Substitutions in a nanobody designed against an AbrB family regulator

The target, an AbrB family transcriptional regulator from Pandoraea or possibly one domain of it, had this sequence: MMAVRSLSNTGDFMSSLKFVHRGCAVDIEIRARTMLWDITIEITPFDGVELITPFGPRKLKWPRTQEFAVLQNALVDEVCEAIDRRLVGG

The binder, a nanobody numbered here sequentially along its chain, began as: QVQLVESGGGLVQPGGSLRLSCVDSRSNSSYYLNNWYRQAPGKERELVAALQPGGSTAYADSVKGRFTISRDNAKNTVYLQMRDLKPEDTAVYYCNLQGRLFSDDGPWGQGTQVTVSS

This is the structural model for those sequences.
Amino acid sequence: MMAVRSLSNTGDFMSSLKFVHRGCAVDIEIRARTMLWDITIEITPFDGVELITPFGPRKLKWPRTQEFAVLQNALVDEVCEAIDRRLVGG
Amino acid sequence: QVQLVESGGGLVQPGGSLRLSCVDSRSNSSYYLNNWYRQAPGKERELVAALQPGGSTAYADSVKGRFTISRDNAKNTVYLQMRDLKPEDTAVYYCNLQGRLFSDDGPWGQGTQVTVSS
Repeated sequence: MMAVRSLSNTGDFMSSLKFVHRGCAVDIEIRARTMLWDITIEITPFDGVELITPFGPRKLKWPRTQEFAVLQNALVDEVCEAIDRRLVGG
Repeated sequence: QVQLVESGGGLVQPGGSLRLSCVDSRSNSSYYLNNWYRQAPGKERELVAALQPGGSTAYADSVKGRFTISRDNAKNTVYLQMRDLKPEDTAVYYCNLQGRLFSDDGPWGQGTQVTVSS
């Protein structure tokens, strides 16, 4: 199940995106700052899912040079790709 | 190994101008998001300007209209043109290359000191 929140571009915009990819729960929080997106990513494998290297919590700062939808799509793609690369069986 | 070299800082009076340069001798910085950060004593490092490979830019509100980020592809050099400098612009300025959203950034350079004082 995925929950997406989007607000107009003033003040403390915050969005939370949750989904499951190949047995891993992904929780992404994106907070708008003046020039940056503050991004927090947590990836938790469910039982029976083995990763070559476990994920630790990730915090990123990314300049706001692009629209939010472009950032969100790229981030989802990169997280899914990272999970795919770390699954046992590769 | 990636090595970023900042230059062009100095002492300047309020209202003056400086142009900072950032050169990476080992990579083609045109493929990266090119950032300028600054850090004043006792403060956290803050983003000042960013330039995407496609030419899109972002600026801190405090420097809009006064600072311009640009790139000379032939020289593999990113510039920060600073005009109408103010005492609050005093800081060490760092350039930074940023490649992928989920990946860690490369190392930081030593920075270049900008001091705006009468």

The site on the target spanned strand residues including I41, I43, R58 and L60 through P63, a helical face including L75, E78, V79 and A82, and loop residues M35, F55 and R64 through Q66. All structures and binding outcomes here were computed rather than measured. Each mutant was built from, and compared with, the incumbent, the best design up to that point.

Per the model, G99Y+R100H in CDR3 probably lowered affinity. Neither the starting design nor this mutant could be placed reliably on the target, so no contacts explained the decline.

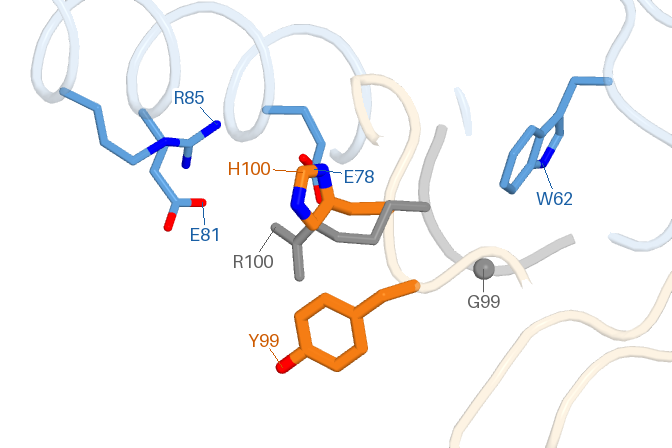
Binder G99Y+R100H near target W62, E78, E81 and R85, with old side chains gray, new ones orange and target residues blue. These views use one predicted model apiece and draw its polar contacts as dashes; a bond that most other predictions lack is treated as absent in the text.

Owing to S56G+A58K+R100G+L101A, the modelled complex weakened. Three side chains shrank and CDR2 gained a lysine, but the binder's position remained uncertain.

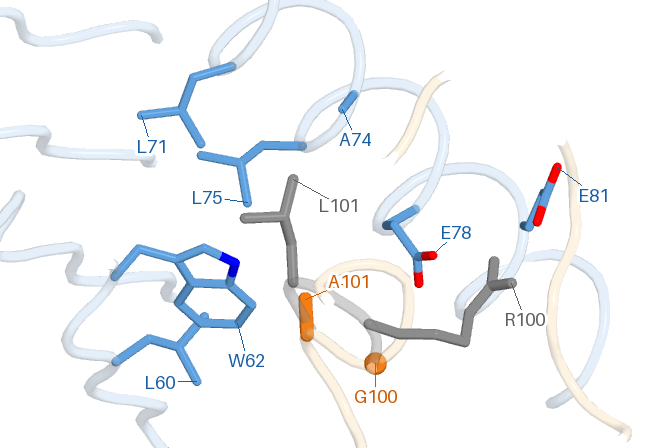
Binder R100G+L101A near target L60, W62, L75 and E78.

Put simply, S56G+L101N made the binder stick less tightly in the prediction. CDR2 lost a hydroxyl and CDR3 traded a leucine for a polar amide, again with no trustworthy contacts to interpret.

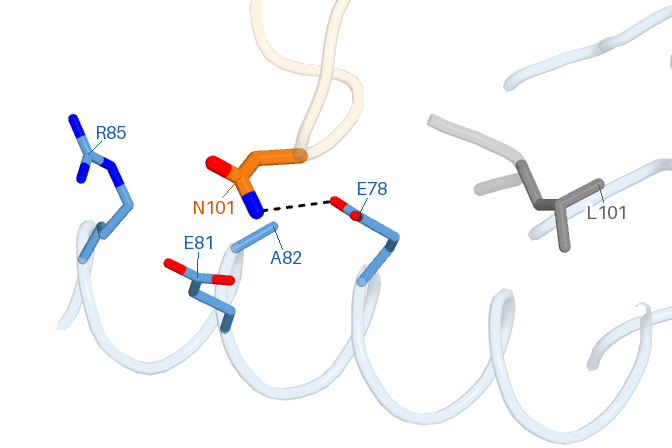
Binder L101N near target E78, E81, A82 and R85.

With N35S+F102Y, the binder appeared to bind less tightly in the model. CDR1 got a shorter side chain and the CDR3 ring a hydroxyl, but the docking was too doubtful to say why this hurt.

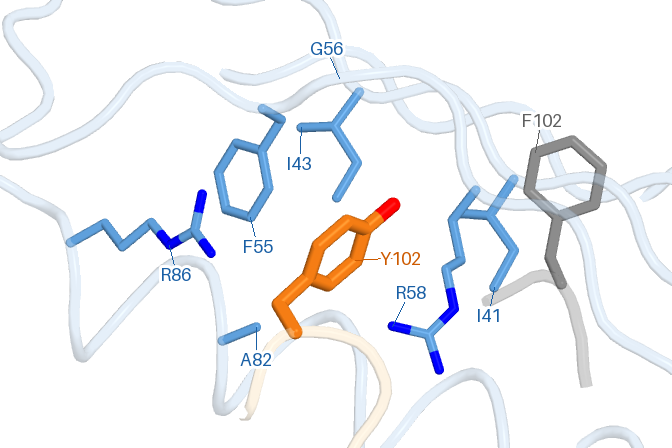
Binder F102Y near target I41, I43, F55 and A82.

Introducing L33D+S103Y decreased predicted affinity. A charge in CDR1 and an extra ring in CDR3 still produced no settled binding mode.

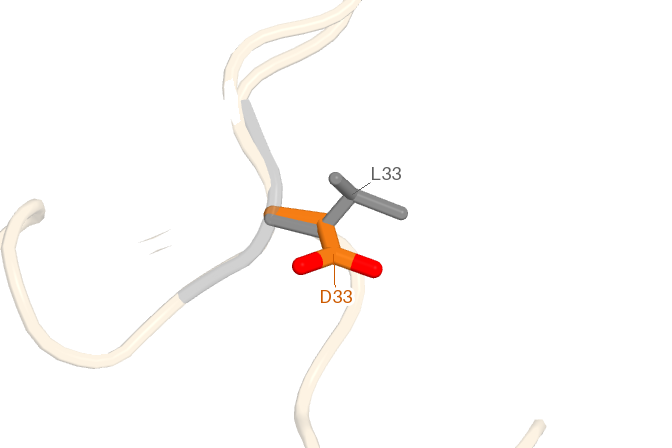
Binder L33D, with no target residue close enough to draw.

N35S+S56W+Y59L+F102K probably lowered affinity too, according to the model. This mutant altered all three CDRs without finding a defined position, and the starting design remained the incumbent.

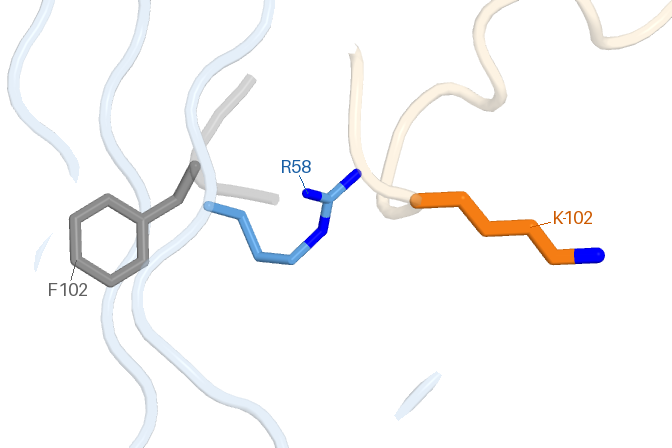
Binder F102K near target R58.

Owing to A58I+L101P, the modelled complex strengthened, and a credible binding mode emerged. In CDR2, binder I58 rested against target M35, P63, R64 and T65, while in CDR3, P101 lay against target L75. Isoleucine offers more nonpolar surface than alanine, and proline restricts a loop's backbone, so either could have helped. Both were carried into the new incumbent.

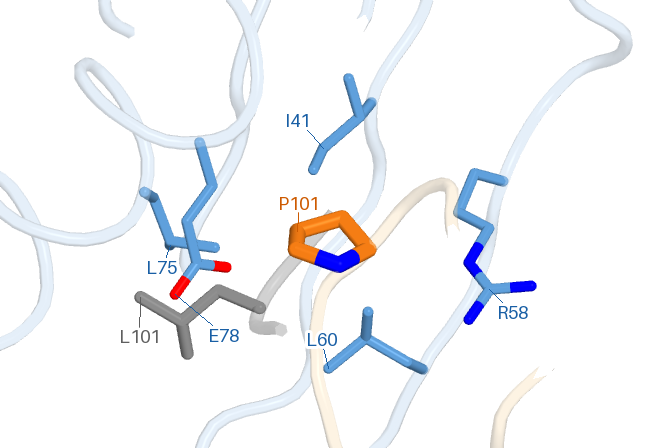
Binder L101P near target I41, R58, L60, L75 and E78.

F102R made the binder stick far less tightly in the prediction. The binder's phenylalanine had nestled among target I41, I43, F55, R58, V79 and A82, and with arginine there, the model could no longer place the binder. This lone substitution was informative: a mostly hydrophobic pocket presumably welcomed the ring but could not compensate a charged group for losing its surrounding water.

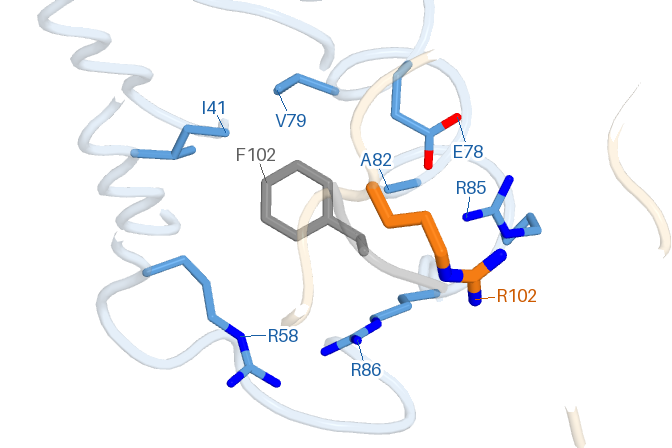
Binder F102R near target I41, R58, V79 and A82.

With Q52S+G54D in CDR2, the binder appeared to bind more tightly in the model, and this mutant became the incumbent. Binder Q52 had hydrogen-bonded to target T65 and Q66. Serine gave up those bonds but still touched T65, and D54 grazed Q66, where glycine had made no lasting contact. Elsewhere, binder P101 gained target L60, while binder I58 lost target P63. The shorter residue 52 may have let the binder settle differently, though the contacts did not clearly explain the gain.

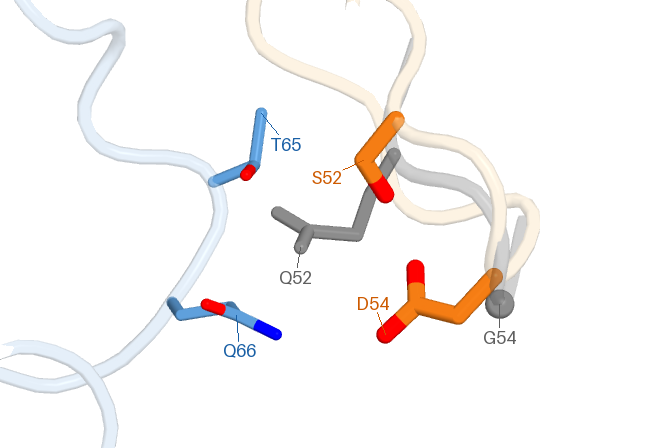
Binder Q52S+G54D beside target T65 and Q66.

Introducing N28I+S56G left predicted affinity about the same, and the incumbent stayed. Binder residue 28 in CDR1 engaged the target in neither form. Binder S56 had leaned on target T65, which glycine only brushed, suggesting that this contact mattered little.

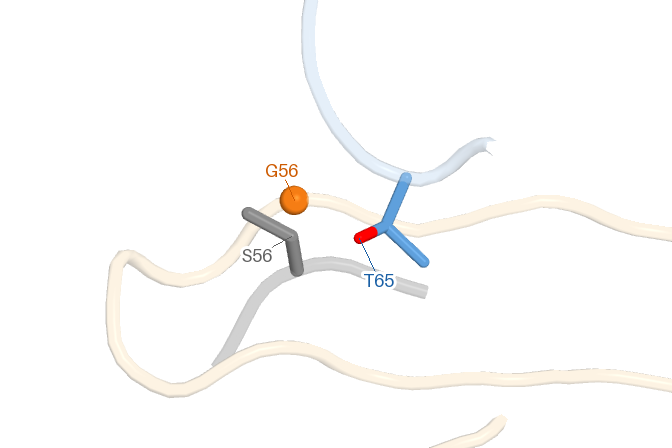
Binder S56G beside target T65.

Per the model, S52E+Q98N+G99N+F102N probably lowered affinity sharply. No reliable placement survived. Binder S52 had touched target T65, Q98 had hydrogen-bonded to the backbone of target K61 and lain against W62, and G99 had skimmed W62. Replacing the binder's pocket-filling F102 with a small polar amide was a likely culprit, although the other substitutions could have contributed.

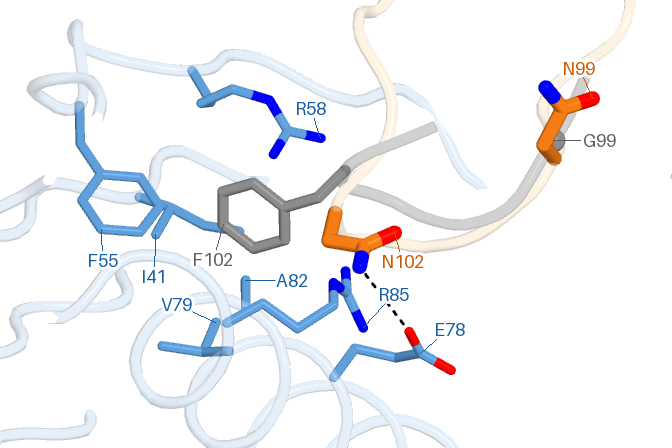
Binder G99N+F102N near target I41, F55, V79 and A82.

Owing to S30N+D54G+I58H+G106N, the modelled complex weakened. Binder H58 kept the isoleucine's contacts with target M35, R64 and T65 and added a hydrogen bond to the R64 backbone. Binder Y32 also reached target W62, and D104 formed a salt bridge with target R58. However, binder residues 54 and 52 let go of target Q66 and T65, respectively, while 30 and 106 stayed out of contact. Histidine may have suited the methionine's greasy surface less well; in any case, added polar bonds did not guarantee improvement.

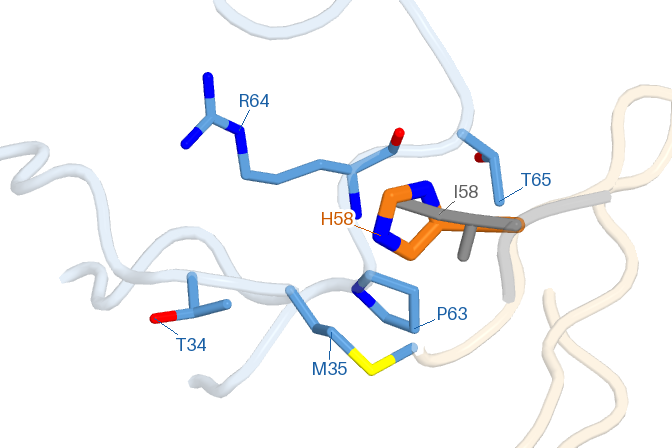
Binder I58H near target M35, P63, R64 and T65.

N35I+T57F+Q98W+F102R made the binder stick far less tightly in the prediction, and its placement became unreliable. Binder N35 and T57 had only grazed target P63 and T65, respectively, whereas Q98 had bonded to the target's K61 backbone. Since F102R alone had caused a similar collapse, this mutant said little about the other three.

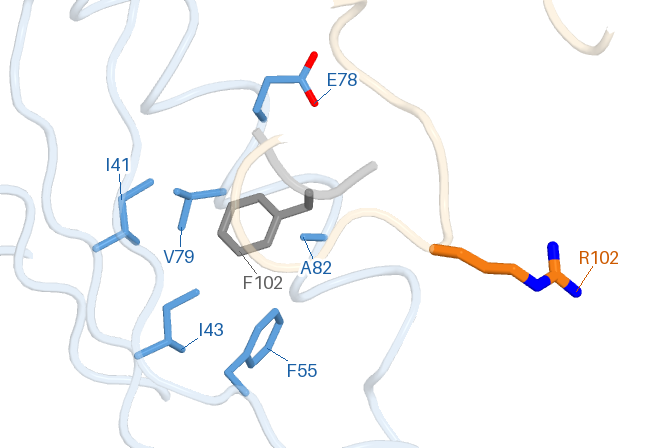
Binder F102R, overlaid on the earlier pose, near target I41, I43, F55 and V79.

With L33Y+S56G, the binder appeared to bind less tightly in the model. In CDR1, tyrosine retained the leucine's contacts with target W62 and P63 and added a hydrogen bond to Q66. Meanwhile binder G56 hardly reached target T65, and binder P101 lost target L75. A slight shift that loosened CDR3 may have outweighed the new bond.

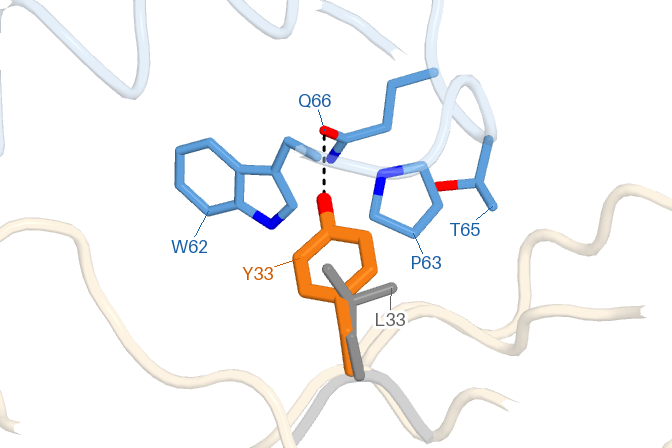
Binder L33Y near target W62, P63, T65 and Q66.

Introducing L33I+S52A+G99A+P101G decreased predicted affinity. The first three substitutions preserved their positions' contacts. Binder P101, however, had pressed against target L60, W62, L75 and E78 and bonded through its backbone to R58, whereas glycine only skimmed L60, W62 and E78. The binder's F102 backbone now bonded to target R58, but binder R100 lost its contact with target E78 and its salt bridge to E81. Losing proline's bulk and rigidity was a plausible cause.

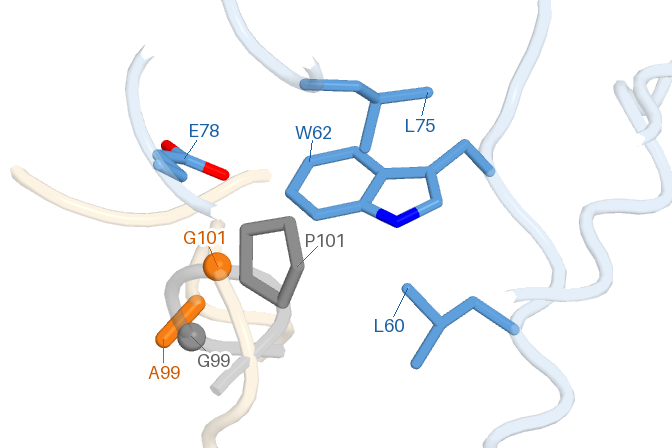
Binder G99A+P101G near target L60, W62, L75 and E78.

Per the model, S30N+L33Y+R100G+G106N probably boosted affinity, and all four passed into the new incumbent. Binder R100 had formed salt bridges with target E78 and E81, while glycine merely brushed W62. Binder Y32 now lay against target W62 and E78, hydrogen-bonding to the latter, and Y33 added T65 to its W62 and P63 contacts. Binder N30 and N106 stayed clear of the target, and binder S52, Q98 and P101 lost side contacts with target T65, W62 and L60, respectively. Removing the arginine may have made room for Y32. Yet each substitution had also appeared in a weaker mutant, so the gain could be credited only to the combination.

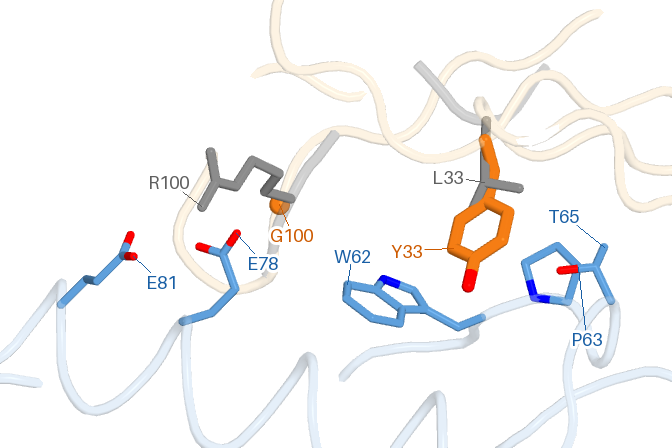
Binder L33Y+R100G near target W62, P63, T65, E78 and E81.

Owing to P53R in CDR2, the modelled complex strengthened, and the substitution was kept. The binder's proline had made no lasting contact, and arginine just reached target E78, while binder Y33 lost target T65. Attraction to the glutamate or a freer CDR2 backbone might have helped, but so faint a contact left the reason uncertain.

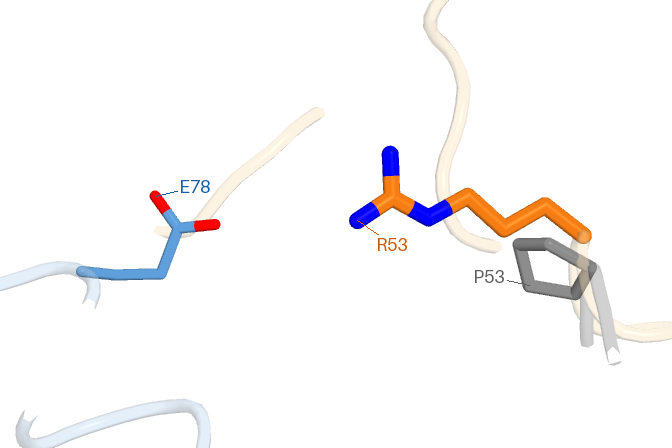
Binder P53R near target E78.

That mutant was the best design overall, with a confidently modelled interface and far stronger predicted binding than the start. It carried S30N+L33Y+Q52S+P53R+G54D+A58I+R100G+L101P+G106N and read: QVQLVESGGGLVQPGGSLRLSCVDSRSNSNYYYNNWYRQAPGKERELVAALSRDGSTIYADSVKGRFTISRDNAKNTVYLQMRDLKPEDTAVYYCNLQGGPFSDDNPWGQGTQVTVSS

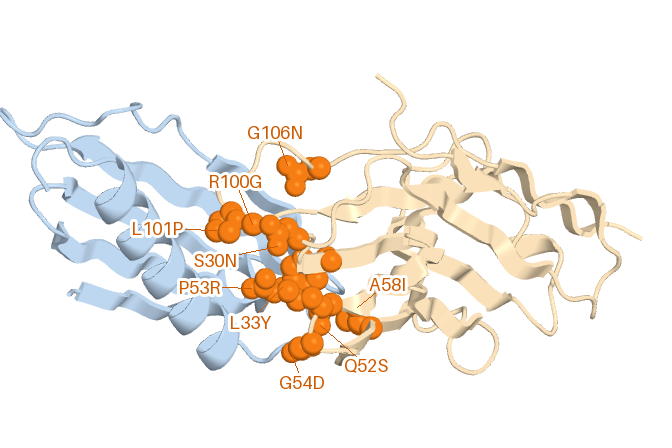
The final complex, with the target pale blue, the binder pale orange and side chains differing from the start as orange spheres.

Most clearly, the predictions favored phenylalanine at binder position 102, filling the pocket formed by target I41, I43, F55, V79 and A82. Beside it they favored proline at 101 against target W62, L75 and E78. In the final model, the binder's 101 and 103 backbones and D104 side chain held target R58, while binder Q98 bonded to the target's K61 backbone.

Around that core, the favored design set binder tyrosines 32 and 33 against target W62, with glycine at 100 and arginine at 53. Nonpolar binder residues I58, L47, A50 and A60 covered the surface around target M35 and P63, and short polar S52 and D54 met target T65 and Q66. Most of these preferences were seen only in combination or never tested separately.

The predictions argued against charged or polar replacements at binder 102 and, less firmly, against glycine at 101 or histidine at 58. They favored a close nonpolar fit over simply accumulating hydrogen bonds and salt bridges.